The target is a DUF305 domain-containing protein from Caulifigura coniformis: MVKSMSEMNDMMAKHLGKKDPEFEKRFIDLMIPHHEGAVVMAQQALKEANRPELKKMAEEIIAAQEKEIEQLKKWRRDWYGQKQP

The starting binder is an antibody Fv: VH: DVQLQESGPSLVKPSQTLSLTCSVTGDSVSNGDWSWIRKFPGNRLEYMGYVFKDGSPFYNPSLKSRISITRDTSKNQYYLDLNSVTTEDTATYYCANFQITYWGQGTLVTVSA VL: DIVLTQSPATLSVTPGNSVSLSCRASQSVRNRLHWYQQKSHESPRLLIKFATILQSGIPSRFSGSGSGTDFTLSINSVETEDFGMYFCQQHHDGLRTFGGGTKLEIK

Here is the predicted structure of the unmutated complex.
């Protein structure tokens, strides 16, 4: 489990790659769905967890990640004039 | 823990600017994104826009030429200015956080000659 | 803009009975659909977030279901304090929008 998640993270960094004219666009396009994955995990924690401390953390994750998703989408529109991925 | 309170005039004349203040307690205006929402007679809700934590706004396109949402981090307040109002702008105005989980009490603003 | 259509506009119910309120989106909002209650002389209150997640402090007789375009708020065994307006709200993309509301009233 943890190893396969680490391998996924390595693959995402590889796809992001190095500096070129499209780097920031790739960052946005990869980071939005990555953040949405964290939101999905936190939503599941709100439904299934029993410990109030974990539920509180899940709510904070949703709030923070949703704000960042909105910012990333705004930059995507402002800089590239495209629909979000 | 977060509390929002609207303040401003309850009566505005047509063609004037409607100006409202939202006072925030329990959180810093500089740390969040903050919304204005209004409710018309007949129970229709309209999302008006928000201001990002960096001070830049997002506006409902239907209001874009008339609306301004700004903030003052030193007072922990954010503001609504709606220009050139008509009687169609009569509504109860609410401030709210970005997630729309905390709402102010609402303030009725009547636009009448 | 994403239009949310709520039905019925008014729902009369005897306390103790169960009801379901409908919200339909003009295009998919995935699970980014939230339900609010507004009683007379009060500000709206969040009931259900992300279609199905009960907000902390909300009685368990409230539940939400659906995804995509069709959503339902259910109230099992309606209590007298439940009467008022119910709104759905989406924030899938761009401008947030609200439904027109359903008034829940005593029969």
């Amino acid at each position: 489990m943890v190893k396969s998640m680490s391998e996924m993270n390595d693959m995402m960094a590889k796809h992001l790659g190095k500096k070129d004219p499209e780097f920031e666009k790739r960052f946005i396009d990869l980071m939005i769905p990555h953040h949405e994955g964290a939101v999905v995990m936190a939503q599941q924690a709100l439904k299934e967890a029993n410990r109030p401390e974990l539920k509180k953390m899940a709510e904070e994750i949703i709030a923070a990640q949703e704000k960042e998703i909105e910012q990333l989408k705004k930059w995507r529109r402002d800089w590239y004039g495209q629909k979000q991925p | 823990d977060v509390q929002l309170q609207e303040s401003g005039p309850s009566l505005v004349k047509p063609s004037q600017t409607l100006s409202l203040t939202c006072s925030v307690t329990g959180d810093s205006v500089s740390n969040g994104d903050w919304s204005w929402i209004r409710k018309f007679p007949g129970n229709r809700l309209e999302y008006m826009g928000y201001v990002f934590k960096d001070g830049s706004p997002f506006y409902n396109p239907s209001l874009k030429s008339r609306i301004s949402i700004t903030r003052d981090t030193s007072k922990n307040q954010y503001y609504l200015d709606l220009n050139s109002v008509t009687t169609e702008d009569t509504a109860t105005y609410y401030c709210a956080n970005f997630q729309i989980t905390y709402w102010g009490q609402g303030t009725l603003v009547t636009v009448s000659a | 803009d994403i239009v949310l259509t709520q039905s019925p506009a008014t729902l009369s119910v005897t306390p103790g009975n169960s009801v379901s309120l409908s919200c339909r989106a003009s295009q998919s909002v995935r699970n980014r659909l939230h339900w609010y209650q507004q009683k007379s002389h009060e500000s709206p209150r969040l009931l259900i977030k992300f279609a199905t997640i009960l907000q902390s402090g909300i009685p368990s007789r409230f539940s939400g279901s659906g995804s995509g375009t069709d959503f339902t708020l259910s109230i099992n065994s309606v209590e007298t304090e439940d009467f008022g307006m119910y709104f759905c709200q989406q924030h899938h993309d761009g401008l947030r929008t609200f439904g027109g509301g359903t008034k829940l009233e005593i029969k």

The site is helical and rich in charged residues. The heavy chain initially meets Lys67, Glu70, Gln71 and Lys74, while the light chain pairs with Glu36, Glu59 and Glu66 and covers Gln43, Leu46, Lys47 and Ile62.

H: and L: mark heavy- and light-chain residues, numbered sequentially along each chain; unprefixed residues are the target's. All structures and outcomes are computed, not measured.

## Step 1: CDR-H3

Problem. We change H:phenylalanine 98 to tryptophan and H:glutamine 99 to methionine. H:Phe98 rests on Lys67 and Glu70; H:Gln99 grazes Ala63. Does predicted binding suffer?

Solution. No, it improves, and this becomes the parent sequence. H:Trp98 also reaches Glu66, and H:Met99 settles against Ala63. L:Arg32 gains a salt bridge to Glu36, and L:His91 a hydrogen bond to Glu66. Added nonpolar surface probably helps, though neither change is tested alone.

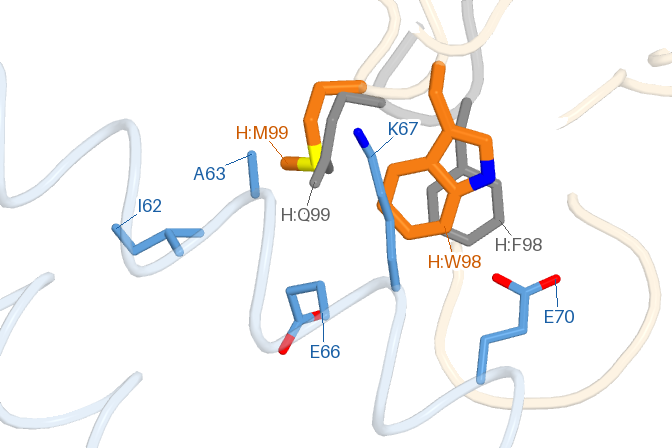
H:Phenylalanine 98 to tryptophan and H:glutamine 99 to methionine (old side chains gray, new orange), with target Ala63, Glu66, Lys67 and Glu70 in blue. Dashes in these pictures mark polar contacts in a single prediction; some don't hold up in repeat predictions, and the text doesn't count them.

## Step 2: CDR-L1 and L2

Problem. We change L:arginine 32 to asparagine and L:phenylalanine 50 to histidine. L:Arg32 pairs with Glu36 and Glu66; L:Phe50 covers Gln43, Ile62 and Glu66. Does the modelled hold loosen?

Solution. Yes, greatly, so the parent sequence stays. No reliable pose emerges, but losing both a positive charge and a nonpolar ring is a plausible cause.

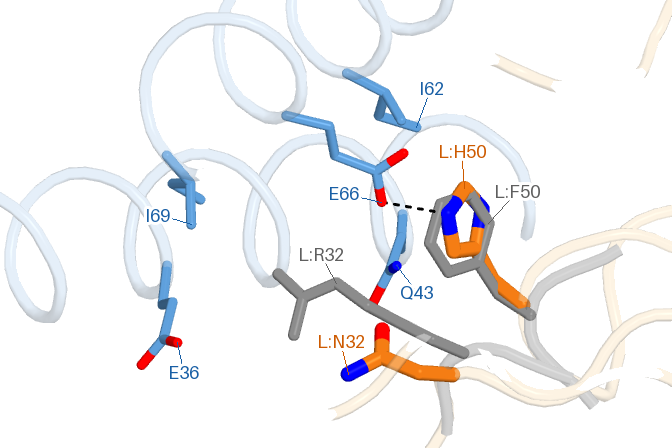
L:Arginine 32 to asparagine and L:phenylalanine 50 to histidine, with Glu36, Gln43, Ile62 and Glu66.

## Step 3: CDR-H2

Problem. We change H:lysine 53 to asparagine and H:proline 57 to lysine. Neither original touches the target steadily. Is the effect on predicted affinity enhancing, neutral or detrimental?

Solution. Enhancing, and both are kept. H:Asn53 hydrogen-bonds to Lys67, while H:Lys57 only brushes Lys74. A neutral amide may suit Lys67 better than another positive charge does.

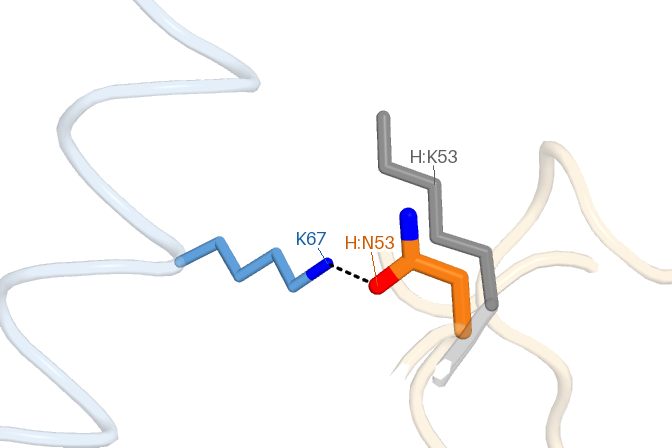
H:Lysine 53 to asparagine, with Lys67.

## Step 4: CDR-H1 and H2

Problem. We change H:aspartate 33 to leucine and H:tyrosine 50 to proline. H:Asp33 salt-bridges Lys67; H:Tyr50 lies against Glu70 and hydrogen-bonds to it. Is predicted binding weaker or stronger?

Solution. Much weaker, and both are dropped. The pose is uncertain, but neither replacement side chain can make those polar bonds, and proline may distort the backbone.

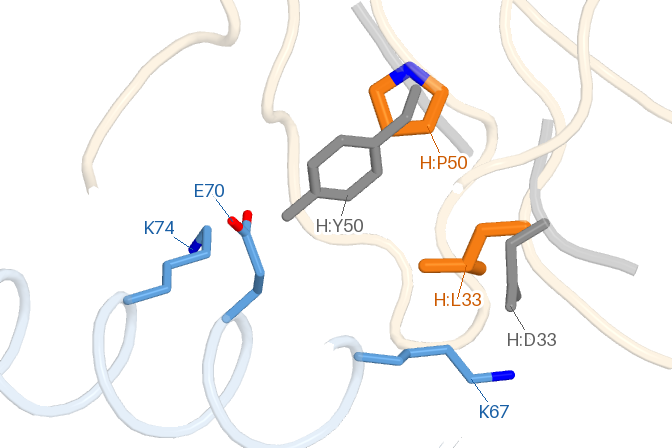
H:Aspartate 33 to leucine and H:tyrosine 50 to proline, with Lys67 and Glu70.

## Step 5: CDR-L2

Problem. We change L:phenylalanine 50 to methionine and L:isoleucine 53 to threonine. Both originals touch Gln43; L:Phe50 also covers Ile62 and Glu66, and L:Ile53 covers Leu46 and Lys47. True or false: the variant is expected to outbind the parent sequence.

Solution. False: it does worse and is discarded. L:Met50 makes a backbone hydrogen bond with Gln43, and L:Thr53 also bonds to Gln43, but their packing against Lys47, Ile62 and Glu66 disappears. The new bonds apparently cannot compensate.

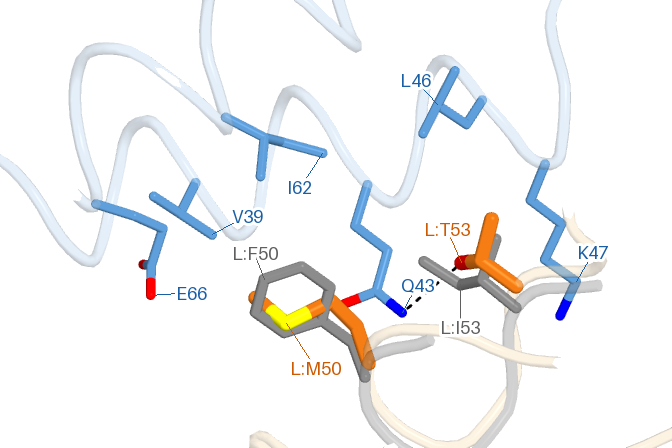
L:Phenylalanine 50 to methionine and L:isoleucine 53 to threonine, with Gln43, Leu46, Lys47 and Ile62.

## Step 6: CDR-L1 and L3

Problem. We change L:asparagine 31 to histidine and L:aspartate 93 to glutamate. L:Asn31 hydrogen-bonds to Gln43; L:Asp93 pairs with Lys73. Before ordering this variant, should we expect binding to suffer?

Solution. Yes, severely, so neither is kept. There is no dependable pose to explain why; perhaps the larger side chains fit these polar contacts poorly.

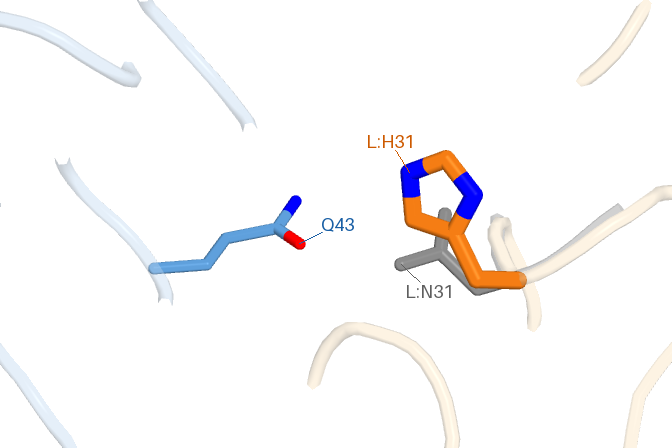
L:Asparagine 31 to histidine, overlaid on the parent's pose, with Gln43.

## Step 7: CDR-H3 and L2

Problem. We change H:tryptophan 98 to glutamate and L:phenylalanine 50 to asparagine. H:Trp98 covers Glu66, Lys67 and Glu70; L:Phe50 covers Gln43, Ile62 and Glu66. Is the predicted grip reduced?

Solution. Yes, sharply, and the parent sequence stands. The binder cannot be placed with confidence. Two aromatic surfaces are gone, and H:Glu98 may repel Glu66 and Glu70.

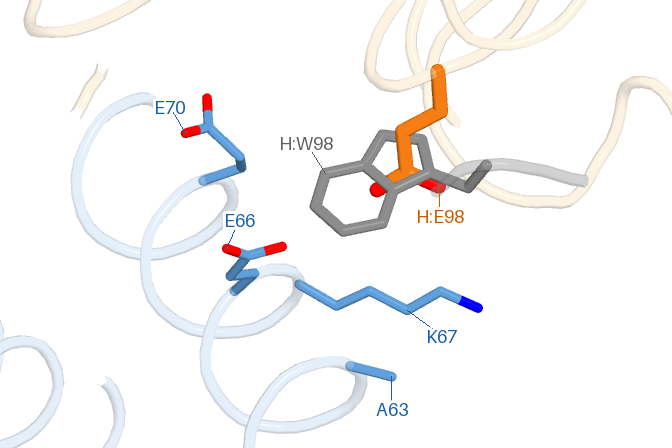
H:Tryptophan 98 to glutamate, with Glu66, Lys67 and Glu70.

## Step 8: CDR-H2 and L1

Problem. We change H:serine 56 to methionine and L:arginine 32 to lysine. H:Ser56 grazes Gln71; L:Arg32 bridges Glu36 and Glu66 but sits near positive Lys73. How would you classify the effect on computed affinity?

Solution. Enhancing, and both carry forward. H:Met56 lies across Gln71, Lys74 and Trp75. L:Lys32 keeps both salt bridges without crowding Lys73. Broader packing and reduced repulsion may each contribute.

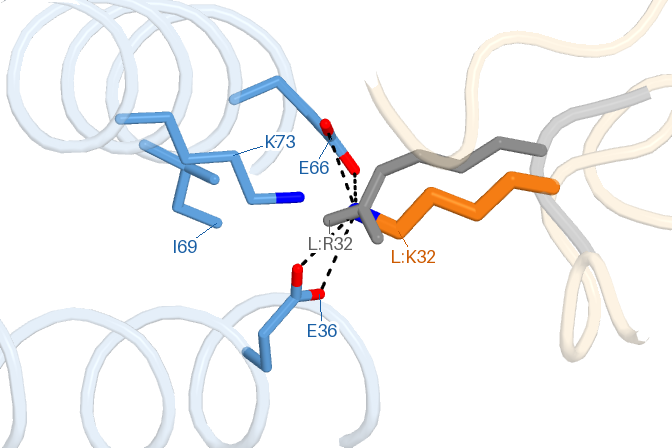
L:Arginine 32 to lysine, with Glu36, Glu66 and Lys73.

## Step 9: CDR-H2 and L2

Problem. We change H:tyrosine 50 to histidine and L:isoleucine 53 to proline. H:Tyr50 presses against and bonds to Glu70; L:Ile53 covers Gln43, Leu46 and Lys47. Weaker or stronger, as modelled?

Solution. Far weaker, so both are rejected. H:His50 keeps the hydrogen bond without the packing, L:Pro53 makes no lasting contact, and L:Lys49 loses its bridge to Glu59. Lost packing on both chains probably matters.

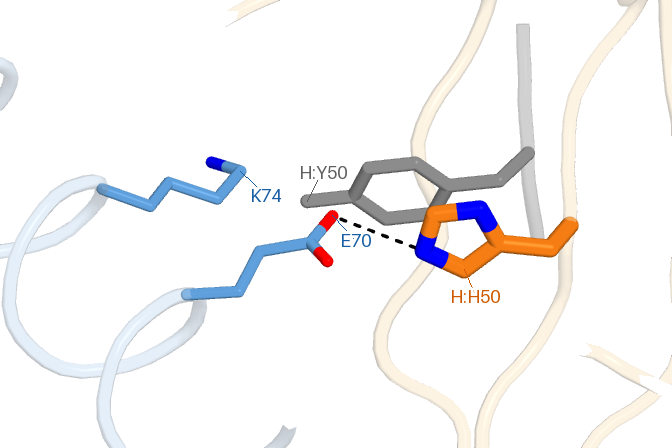
H:Tyrosine 50 to histidine, with Glu70 and Lys74.

## Step 10: CDR-L2

Problem. We change L:phenylalanine 50 to serine and L:isoleucine 53 to asparagine. Together the originals cover Gln43, Leu46, Lys47, Ile62 and Glu66. True or false: predicted binding beats that of the parent sequence.

Solution. False: it falls behind and is set aside. L:Ser50 hydrogen-bonds to Gln43, L:Asn53 only skims Gln43 and Lys47, and nearby salt bridges rearrange. This patch seems to prefer nonpolar cover.

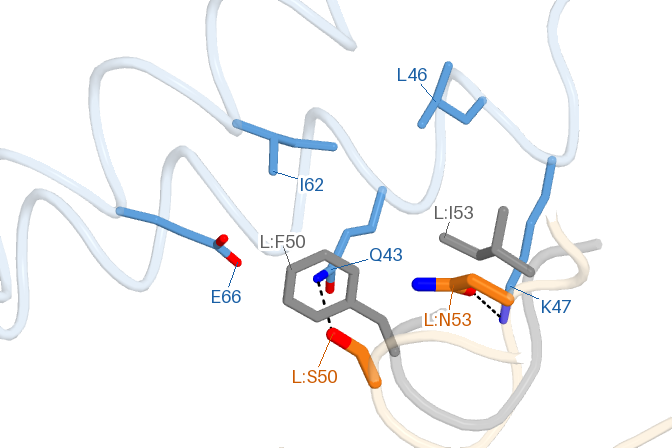
L:Phenylalanine 50 to serine and L:isoleucine 53 to asparagine, with Gln43, Leu46, Lys47 and Ile62.

## Step 11: CDR-L1 and L3

Problem. We change L:lysine 32 to methionine and L:aspartate 93 to asparagine. L:Lys32 pairs with Glu36 and Glu66, and L:Asp93 with Lys73. Does this hurt predicted binding?

Solution. Yes, and neither is retained. L:Met32 scarcely reaches Glu66, while L:Asn93 hydrogen-bonds to Lys73. The lost salt bridges are the likely cost.

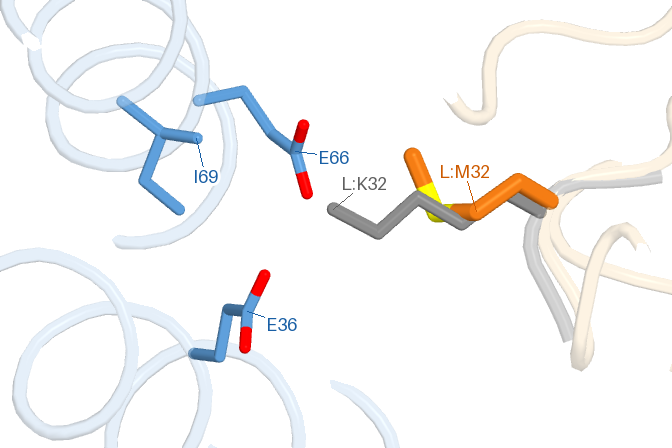
L:Lysine 32 to methionine, with Glu36 and Glu66.

## Step 12: CDR-H2, L2 and L3

Problem. We change H:aspartate 54 to asparagine, H:lysine 57 to phenylalanine, L:threonine 52 to aspartate and L:histidine 91 to serine. H:Asp54 hydrogen-bonds to Gln71, H:Lys57 grazes Lys74, L:Thr52 grazes Lys47, and L:His91 rests on and bonds to Glu66. Does the modelled hold slacken?

Solution. No, it becomes firmer, and all four join the parent sequence. L:Asp52 sits against Lys47 in a salt bridge, the two heavy-chain contacts persist, and L:Ser91 only brushes Glu66. The new charge pair may explain the gain, but it is not isolated.

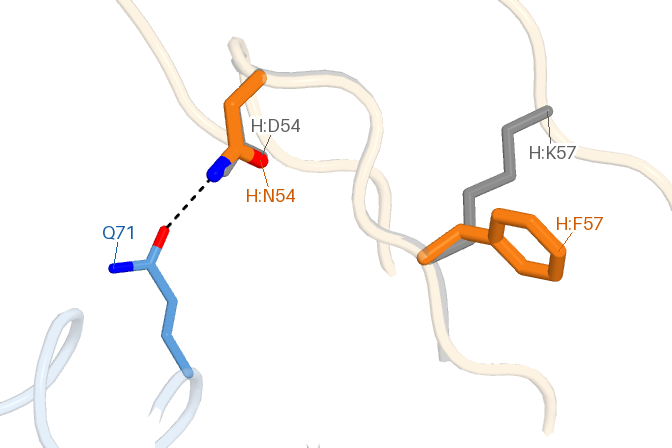
H:Aspartate 54 to asparagine and H:lysine 57 to phenylalanine, with Gln71.

## Step 13: CDR-H2 and L1

Problem. We change H:phenylalanine 57 to tyrosine and L:asparagine 31 to aspartate. H:Phe57 skims Lys74; L:Asn31 hydrogen-bonds to Gln43. Enhancing, neutral or detrimental for predicted affinity?

Solution. Detrimental, so both are dropped. The replacements make the same contacts, leaving the decline unexplained.

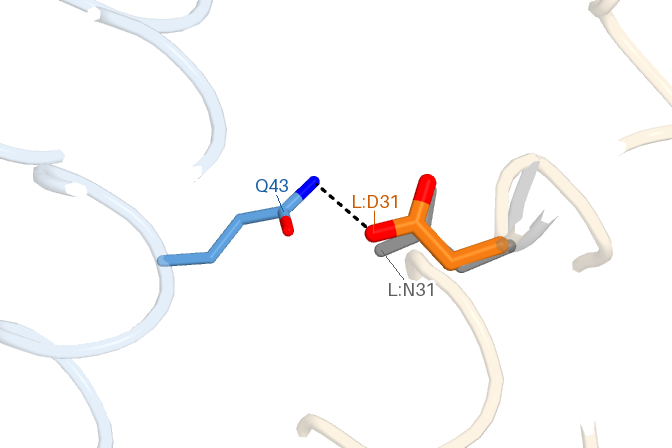
L:Asparagine 31 to aspartate, with Gln43.

## Step 14: CDR-H2

Problem. We change H:tyrosine 50 to lysine and H:asparagine 53 to aspartate. H:Tyr50 rests on and bonds to Glu70; H:Asn53 hydrogen-bonds to Lys67. Is binding expected to weaken or strengthen?

Solution. To weaken greatly, so the parent sequence stays. H:Lys50 salt-bridges Glu70 and H:Asp53 salt-bridges Lys67, but the tyrosine's packing is gone, and H:Asp33 and H:Phe52 no longer press against Lys67. Charge pairs, which are costly to strip of water, may be poor substitutes here.

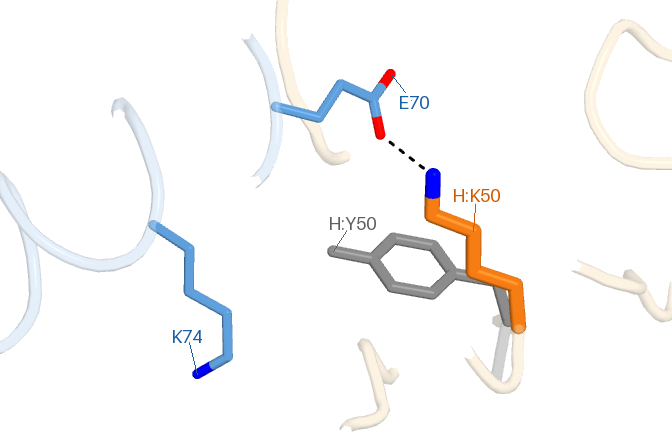
H:Tyrosine 50 to lysine, with Glu70 and Lys74.

## Step 15: CDR-H2 and L2

Problem. We change H:phenylalanine 57 to glutamate and L:phenylalanine 50 to tryptophan. H:Phe57 grazes Lys74; L:Phe50 covers Gln43, Ile62 and Glu66. True or false: the variant outperforms the parent sequence in predicted binding.

Solution. False: it underperforms and is not kept. Both positions retain their contacts. Elsewhere, salt bridges form to Glu70 and Lys73, but H:Phe52 leaves Gln71, H:Met56 leaves Trp75 and L:Lys49 leaves Glu59, suggesting an unfavorable shift in fit.

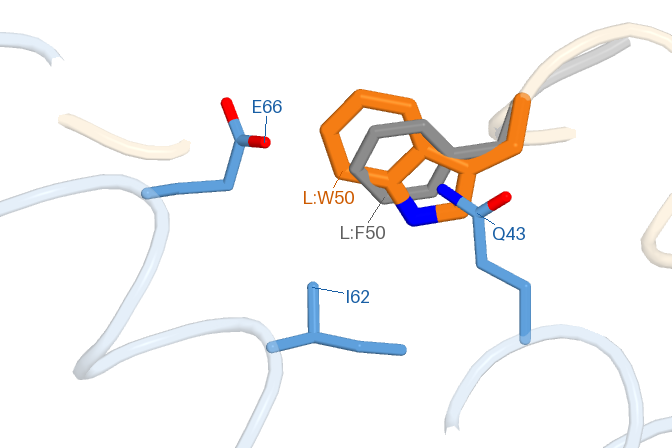
L:Phenylalanine 50 to tryptophan, with Gln43, Ile62 and Glu66.

## What the target wants

The best design combines steps 1, 3, 8 and 12, and is predicted to bind far better than the start, with a confidently modelled interface: VH: DVQLQESGPSLVKPSQTLSLTCSVTGDSVSNGDWSWIRKFPGNRLEYMGYVFNNGMFFYNPSLKSRISITRDTSKNQYYLDLNSVTTEDTATYYCANWMITYWGQGTLVTVSA VL: DIVLTQSPATLSVTPGNSVSLSCRASQSVRNKLHWYQQKSHESPRLLIKFADILQSGIPSRFSGSGSGTDFTLSINSVETEDFGMYFCQQSHDGLRTFGGGTKLEIK

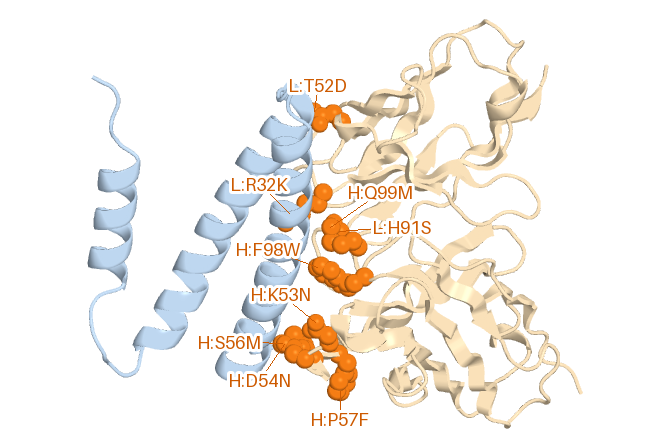
The final complex, with the target pale blue, the binder pale orange and the changed side chains as orange spheres.

Because changes always come in groups, preferences at single positions are inferences. The predictions favor broad packing, even over charged target residues: aromatic H:Tyr50, H:Phe52 and H:Trp98 along Glu66 to Gln71, flexible H:Met99 at Glu66 and H:Met56 reaching Trp75, and nonpolar L:Phe50 and L:Ile53 over Gln43, Leu46 and Ile62.

Around this packing, they favor complementary charges: L:Arg30 at Glu36, L:Lys32 between Glu36 and Glu66, L:Lys49 at Glu59, H:Asp33 at Lys67 and L:Asp52 at Lys47. Neutral L:Asn31, H:Asn53 and H:Asn54 supply hydrogen bonds to Gln43, Lys67 and Gln71, respectively.

They disfavor removing the charge of L:Lys32, putting proline at packing positions, and trading close packing for extra hydrogen bonds or salt bridges.